Substitutions in a minibinder against a head-tail connector protein

The target was the head-tail connector protein from Enterobacterales.

Target sequence: MIEFVTIEEVKGHLRIDTDAGDEDLHQKILSASSVIFDYVQGSREKLVDQDGRILDGSAELQRVKMAVLILVGILDRVRDGQEEKNYSAGNLPFSVTALIYSLRSPTVV

Starting minibinder sequence: PPEFLKEYGVNLEEVKYFRETVEYWVEWMKNNGYTKEGVIDIIEHMIAFTEKVLSLMEEKNYDDEEIEKGLEEIVSKLKKALKEVEAQ

Here is the predicted structure of the unmutated complex.
């Protein structure tokens, strides 16, 4: 399973200073990474090698890492019992699509 | 929201969220190892994408004042951020 960001990066972003929610955050990292990896179809080979290892140093990876952090933040905010939202490759929030839409393989033509 | 906006993740809630967070994410990039050129590239992509959505709404004759104003504010914030980054 691909994890584009570390739990430390997520906790730094969300300003979390305890370990109590680590299992939940890890599941959100996995879910968000999976959804975004599915979204960026034609750019996948710029993100991972043939063995599924992350290719460090690509401009595409930097954008994907940011998108995953944004999505995890959204998922963490929603879990506080307000509204359940399900995100998929066909149903990403605007703050995420604005960042990664250009990485998707064109389905037009 | 209409189907043509769903592809882009656009509805009032998501537009309000992005409007309120976009400046934070620009600063986050600066503090997390992105080069000046990388930050500029991302801001320019976000502007172009948001303007594409505004143009599509006009093309489809879809009038939603709150969504339109939110998208316009996002573009305004991004253009301001772009000028500030370019001056650094």
């Amino acid at each position: 399973m691909i994890e584009f960001v570390t739990i430390e990066e997520v906790k730094g972003h969300l300003r979390i200073d305890t370990d109590a929610g680590d299992e939940d955050l890890h599941q959100k990292i996995l879910s968000a990474s999976s959804v975004i990896f599915d979204y960026v179809q034609g750019s996948r080979e710029k993100l991972v090698d043939q063995d599924g290892r992350i290719l460090d140093g690509s401009a595409e990876l930097q954008r994907v890492k940011m998108a995953v952090l944004i999505l995890v933040g959204i998922l963490d905010r929603v879990r506080d019992g307000q509204e359940e939202k399900n995100y998929s490759a066909g149903n990403l929030p605007f703050s995420v699509t604005a960042l990664i839409y250009s990485l998707r393989s064109p389905t037009v033509v | 929201p209409p189907e043509f906006l769903k592809e882009y993740g656009v509805n009032l809630e998501e537009v309000k969220y992005f409007r309120e967070t976009v400046e934070y994410w620009v600063e986050w990039m600066k503090n997390n190892g992105y080069t000046k050129e990388g930050v500029i590239d991302i801001i320019e992509h976000m502007i172009a994408f948001t303007e594409k959505v505004l143009s599509l709404m006009e093309e489809k004759n879809y009038d939603d004042e709150e969504i339109e104003k939110g998208l316009e504010e996002i573009v305004s914030k991004l253009k301001k951020a772009l000028k500030e980054v370019e001056a650094q």

Every structure and every verdict on binding came from computation, and none was measured.

The first mutant changed binder Tyr8 to Phe and Gly38 to Asp, and it tied with the starting design in silico, so neither substitution was kept. Phe8 preserved the backbone hydrogen bond to target Thr97 and the packing against target Tyr101, neither of which needed a hydroxyl. Asp38 only grazed target Gln62.

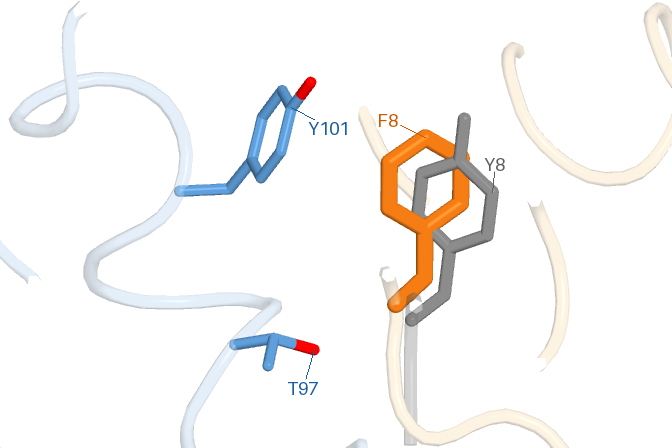
Binder Tyr8 to Phe beside target Thr97 and Tyr101, with the old side chain gray, the new one orange and target residues blue. Each close-up shows one of several predicted models, with close polar atoms joined by dashes; the text goes by what most predictions agree on, which may be fewer bonds.

Pairing Tyr8 to Phe with Trp28 to Tyr was predicted to strengthen binding, and this mutant became the incumbent, the best design so far. In the binder's second helix, Tyr28 retained the tryptophan's contacts with target Met66 and Leu69 and also reached target His13. Because Phe8 again made the same contacts as tyrosine, Tyr28 seemed the likelier contributor, although it was not tested alone.

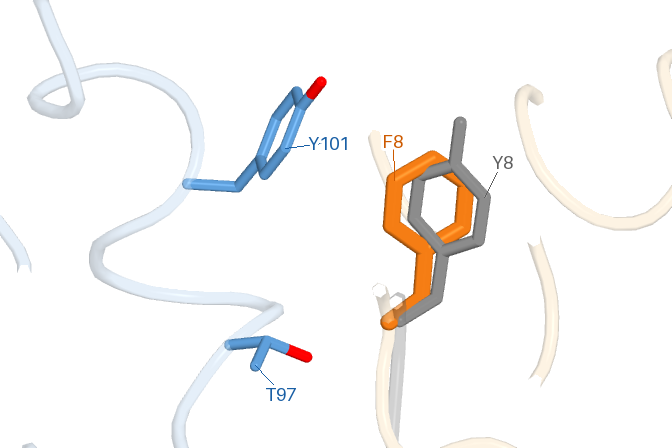
Binder Tyr8 to Phe, shown with target Thr97 and Tyr101.

Changing Tyr34 to Phe and Phe49 to Ile left predicted binding about the same, and the incumbent stood. Phe34, in a binder loop, added target Met66 to its contact with Gln62. In the third helix, the smaller Ile49 held target Ala98 and Tyr101 but gave up Phe94 and Thr97, while binder Glu7 gained a hydrogen bond to Tyr101. Gains and losses may have cancelled.

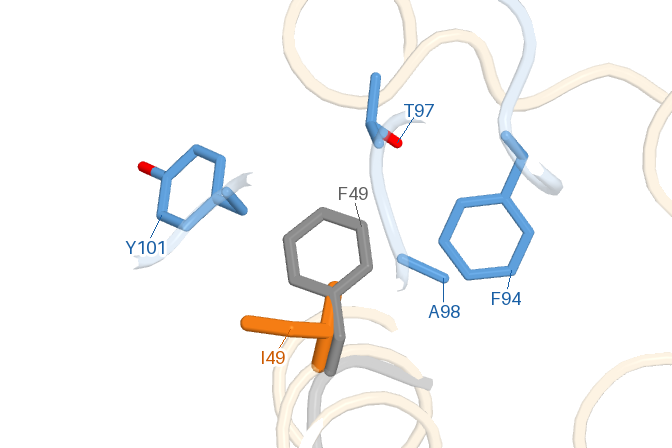
Binder Phe49 to Ile beside target Phe94, Thr97, Ala98 and Tyr101.

A mutant combining Pro1 to Ser, Phe18 to His, Tyr34 to Phe and Phe49 to Tyr outperformed the incumbent in silico, and all four substitutions were carried forward. Tyr49 kept the ring's packing against target Phe94, Thr97, Ala98 and Tyr101 and added a hydrogen bond to Thr97. Phe34 again reached target Met66, and neighbouring binder Thr35 formed hydrogen bonds to target Gln62. His18 stayed on target Phe94 and Ser95 but lost Ala98, and Ser1 made no lasting contact. The credit could not be divided among them.

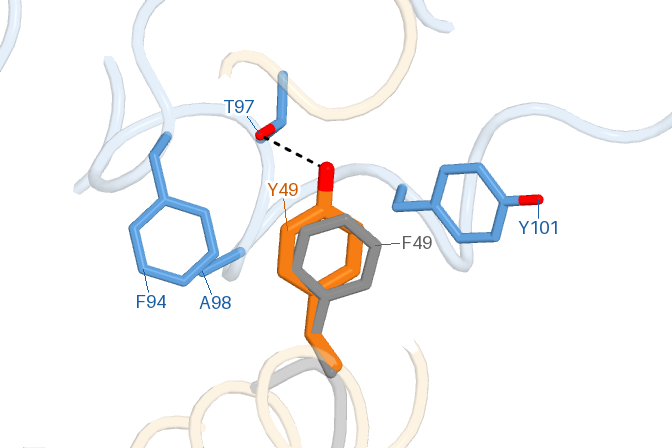
Binder Phe49 to Tyr among target Phe94, Thr97, Ala98 and Tyr101.

Tyr49 to Leu with Ser76 to Ala was equivalent by the score and was not adopted. Leucine covered the same target residues as tyrosine without the hydrogen bond to Thr97, and binder Glu7 engaged target Tyr101, perhaps in compensation. Binder position 76 had no steady contact in either form.

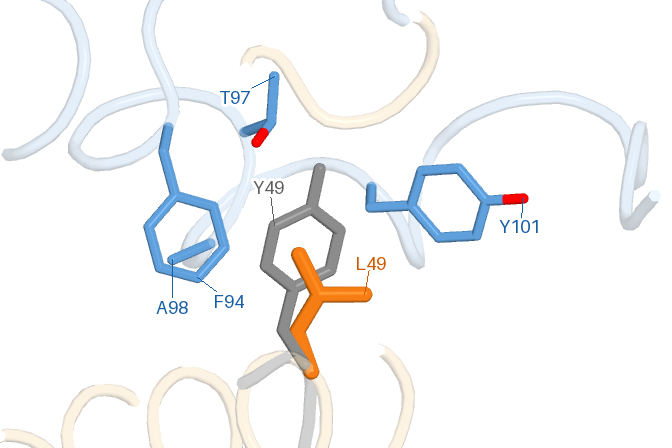
Binder Tyr49 to Leu with target Phe94, Thr97, Ala98 and Tyr101.

Phe34 to Gln together with Leu71 to Pro was predicted to destabilize the complex severely. Gln34 lost target Met66 and scarcely met Gln62, and Pro71 gave up the leucine's contact with target Phe94. The hydrogen bonds from binder Gly9 to Phe94 and from binder Thr35 to Gln62 also vanished. A polar side chain on a nonpolar patch and a proline within the fourth helix were both plausible causes.

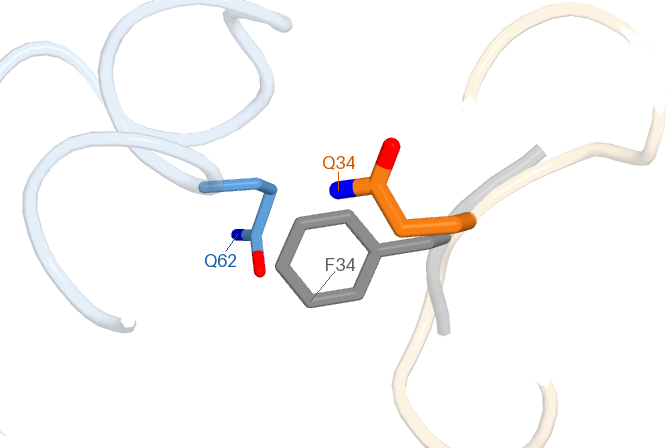
Binder Phe34 to Gln near target Gln62, with the old binder laid onto the new pose.

The mutant carrying Phe8 to Ile and Phe34 to Leu underperformed the incumbent in silico. Ile8 lost its hold on target Thr97 and Tyr101, and Leu34 left target Met66 and only brushed Gln62. Binder Gly9 and Thr35 again lost their hydrogen bonds. Hydrophobicity alone was apparently insufficient at one or both positions, where a ring may have helped to seat the adjacent backbone.

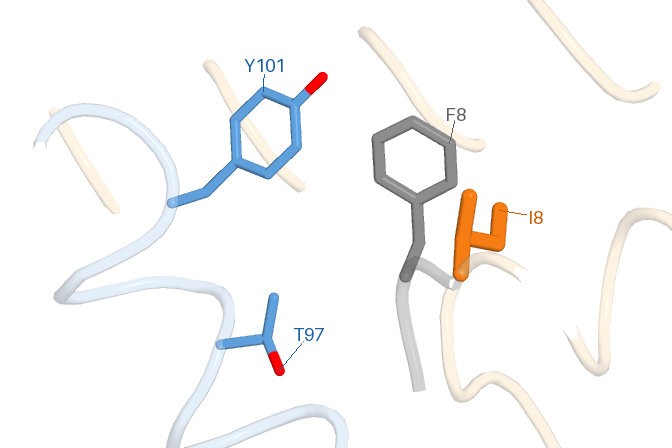
Binder Phe8 to Ile beside target Thr97 and Tyr101.

Substituting Thr35 to Tyr and Ile42 to Tyr gave a design far inferior by the score. Tyr35 forfeited the threonine's hydrogen bonds to target Gln62. Ile42, in the third helix, had lain against target Arg63, Met66 and Leu99, whereas Tyr42 retained only Leu99. Both larger side chains thus engaged less of the target, which suggested a poor fit.

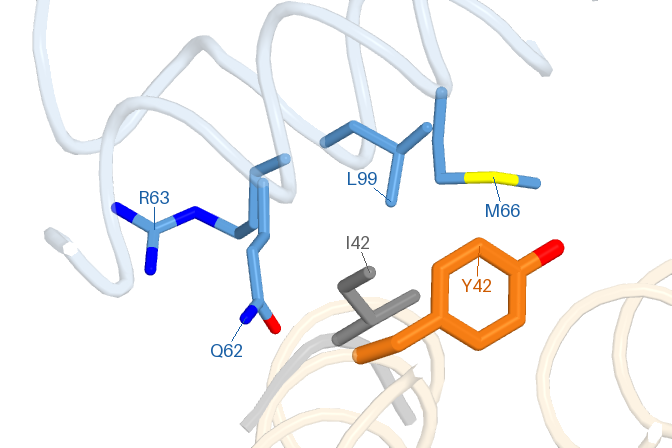
Binder Ile42 to Tyr with target Gln62, Arg63, Met66 and Leu99.

His18 to Phe with Tyr49 to Ile made no appreciable difference to predicted binding, and the incumbent remained. Phe18 recovered contact with target Ala98, while Ile49 lost target Phe94 and Thr97. Binder Phe8 picked up Phe94 and binder Glu7 bonded to target Tyr101, so the binder's N-terminal segment may have made up for the smaller residue.

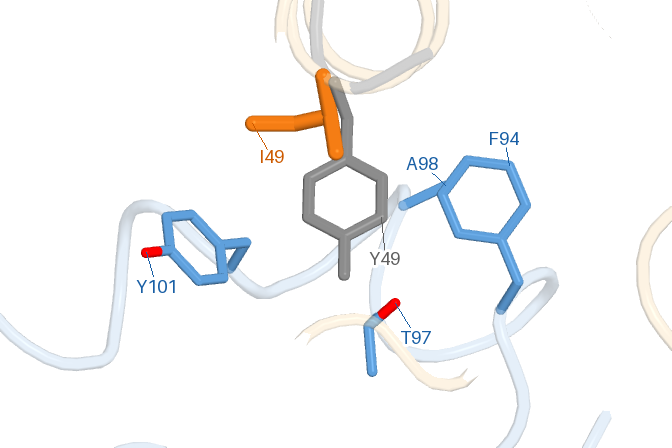
Binder Tyr49 to Ile among target Phe94, Thr97, Ala98 and Tyr101.

A mutant with Met46 to Val and Tyr49 to His matched the incumbent in silico without replacing it. Val46 kept target Leu99 and added Ala98. His49 stayed against target Phe94, Ala98 and Tyr101 but lost Thr97, and binder Glu7 again met Tyr101. Farther away, binder Tyr24 switched its hydrogen bond from target His13 to Arg15. Contacts appeared to be redistributed with little net effect.

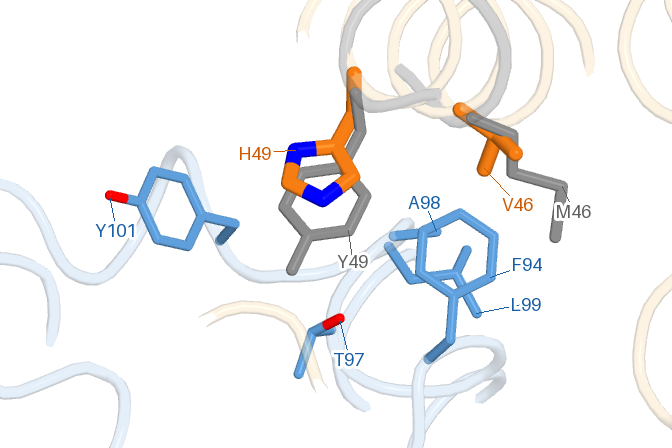
Binder Tyr49 to His and Met46 to Val beside target Phe94, Thr97, Ala98, Leu99 and Tyr101.

Tyr17 to His combined with Ile42 to Val was predicted to weaken binding. From the second helix, Tyr17 had spanned target Ile74 and Arg77, but histidine hardly reached Ile74. Val42 kept target Arg63 and Leu99 and lost Met66. Each substitution shortened a packing side chain, and either could have accounted for the decline.

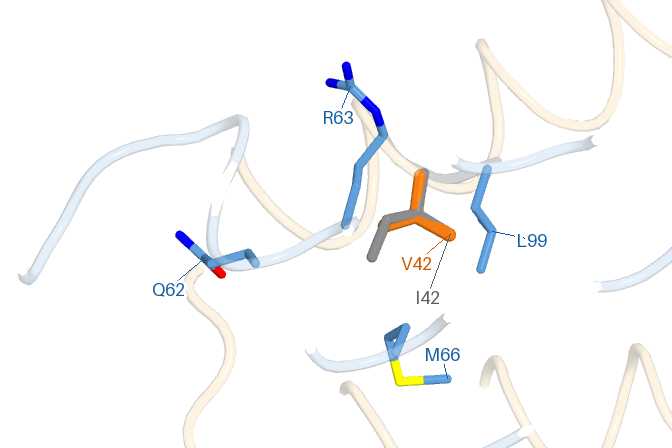
Binder Ile42 to Val with target Gln62, Arg63, Met66 and Leu99.

Leu12 to Glu with Ser76 to Ala proved superior by the score, and both entered the incumbent. Neither position touched the target steadily before or after, so direct contacts did not explain the gain. Elsewhere, binder His18 gained a hydrogen bond to target Ser95, binder Trp25 traded target Leu69 for Ser95, and binder Tyr24 shifted its packing from target His13 to Arg15. An indirect effect on how the second helix sat was possible.

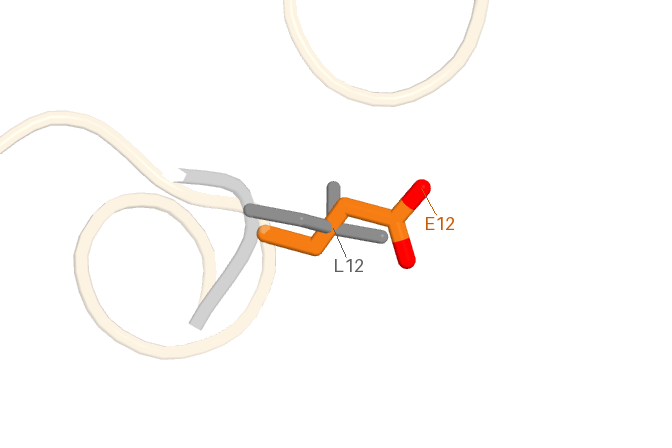
Binder Leu12 to Glu, with no target residue near enough to be drawn.

His18 to Phe paired with Tyr49 to Leu underperformed this new incumbent in silico. Both positions kept their packing, and Phe18 added target Ala98, but their hydrogen bonds to target Ser95 and Thr97 were gone. Binder Tyr28 also lost a bond to the backbone of target Glu9. Each substitution had been tolerated in an earlier pairing, before His18 bonded to Ser95, so their cost seemed to depend on context.

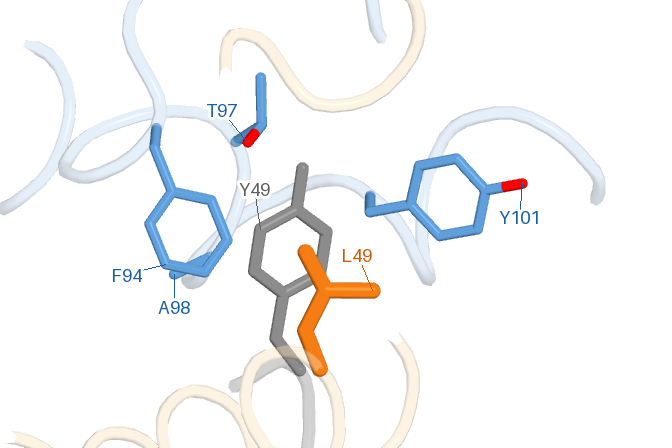
Binder Tyr49 to Leu beside target Phe94, Thr97, Ala98 and Tyr101.

Changing Gly9 to Ile and Ile42 to Gln was predicted to weaken binding greatly. Ile9 touched target Asn91 and Leu92 but lost the main-chain hydrogen bond to target Phe94, and binder Phe8 lost its bond to target Thr97. Glycine may have permitted a loop shape that a branched residue could not adopt. Gln42 formed hydrogen bonds to target Arg63 and the Leu99 backbone, yet these did not rescue the mutant, and burying an amide may have carried its own cost.

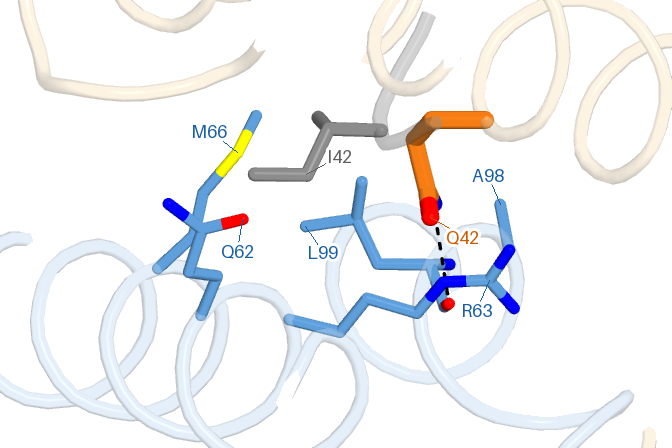
Binder Ile42 to Gln among target Gln62, Arg63, Met66, Ala98 and Leu99.

Phe8 to Tyr with Tyr49 to Ile was inferior to the incumbent by the score. Tyr8 reproduced the phenylalanine's contacts, while Ile49 again lost target Phe94 and Thr97. Binder Glu7 engaged target Tyr101 and formed a salt bridge with Arg104, but binder His18 lost its bond to target Ser95. Since Ile49 had appeared in neutral mutants before that bond formed, the disturbance at Ser95 may have made the difference.

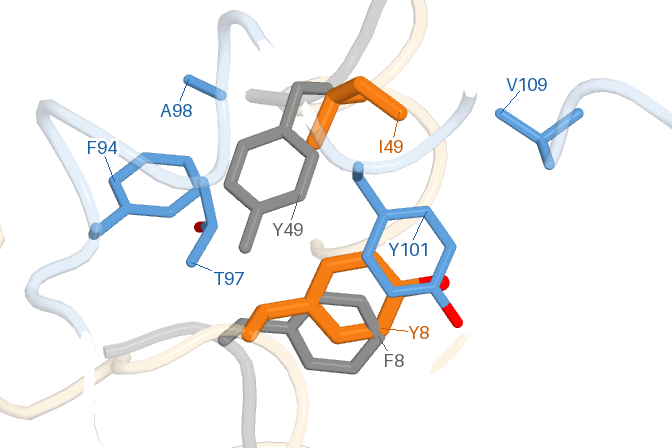
Binder Tyr49 to Ile and Phe8 to Tyr with target Phe94, Thr97, Ala98, Tyr101 and Val109.

The combination of Tyr17 to Gln and Tyr28 to His underperformed in silico by a wide margin. Gln17 kept target Ile74 but lost Arg77. His28 held only target His13, giving up Met66, Leu69 and the hydrogen bond to the Glu9 backbone. The smaller, more polar ring seemed ill suited to that largely nonpolar surface, although its effect could not be separated from that of Gln17.

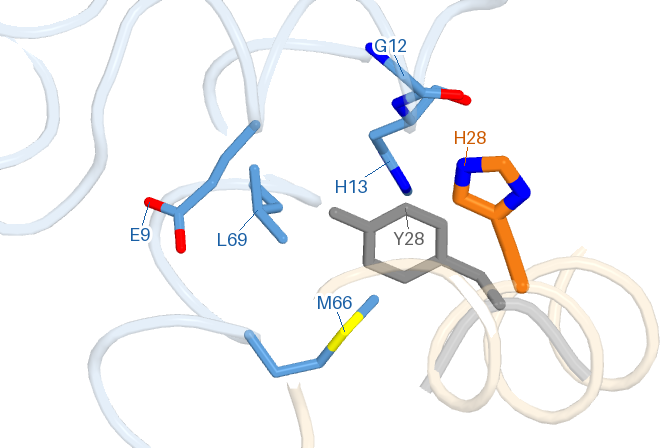
Binder Tyr28 to His beside target Glu9, Gly12, His13, Met66 and Leu69.

Tyr17 to Arg with Ile74 to Leu, both in the binder, was predicted to destabilize the complex. Arg17 still lay against the target's own Ile74 but brought a positive charge close to target Arg77, where tyrosine had packed. Binder Leu74 and Val15 gained packing with target Phe94, while binder His18 lost its bond to target Ser95. Repulsion and the lost contacts plausibly outweighed the added packing.

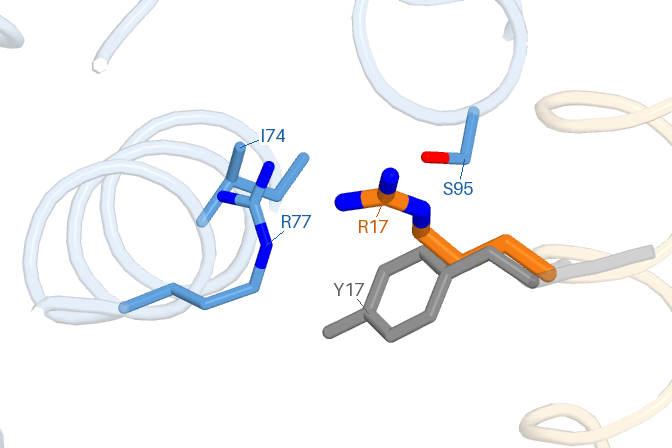
Binder Tyr17 to Arg near target Ile74, Arg77 and Ser95.

The best design overall was the incumbent established by Leu12 to Glu and Ser76 to Ala. It also carried Pro1 to Ser, Tyr8 to Phe, Phe18 to His, Trp28 to Tyr, Tyr34 to Phe and Phe49 to Tyr. It far outperformed the starting design in silico, and its interface was predicted with confidence.

Final minibinder sequence: SPEFLKEFGVNEEEVKYHRETVEYWVEYMKNNGFTKEGVIDIIEHMIAYTEKVLSLMEEKNYDDEEIEKGLEEIVAKLKKALKEVEAQ

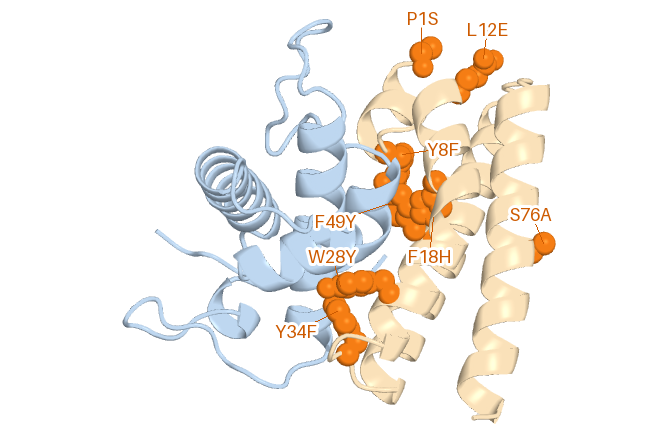
The whole final complex, with the target pale blue, the binder pale orange and side chains that differ from the start as orange spheres.

The predictions favored a binder that covered two largely nonpolar regions of the target and placed hydrogen bonds around their edges. At target Phe94, Ser95, Thr97, Ala98 and Tyr101, the preferred binder had an aromatic ring at position 8, glycine at 9, histidine at 18 and tyrosine at 49, with Val10, Thr50 and Leu71 gathered around Phe94. Position 49 accepted leucine, isoleucine or histidine in earlier backgrounds, but both mutants that replaced it in the best design fell behind.

Around target His13, Gln62, Arg63, Met66 and Leu69, the predictions favored binder Tyr28 for packing and a backbone hydrogen bond, an aromatic residue at 34, a small hydrogen-bonding threonine at 35 and an aliphatic isoleucine at 42, alongside the unvaried Trp25 and Met29. At binder position 17 they favored a large, uncharged ring across target Ile74 and Arg77. Binder Glu12 and Ala76 helped as a pair without steady target contact.

The predictions disfavored mutants with a positive charge beside target Arg77, a proline in the binder's fourth helix, bulk at binder position 9 or 35, nonaromatic residues at 8 or 34, smaller polar residues at 17 or 28, or a larger, shorter or polar residue at 42. Because the substitutions were always made in combination, each preference at a single position remained an inference.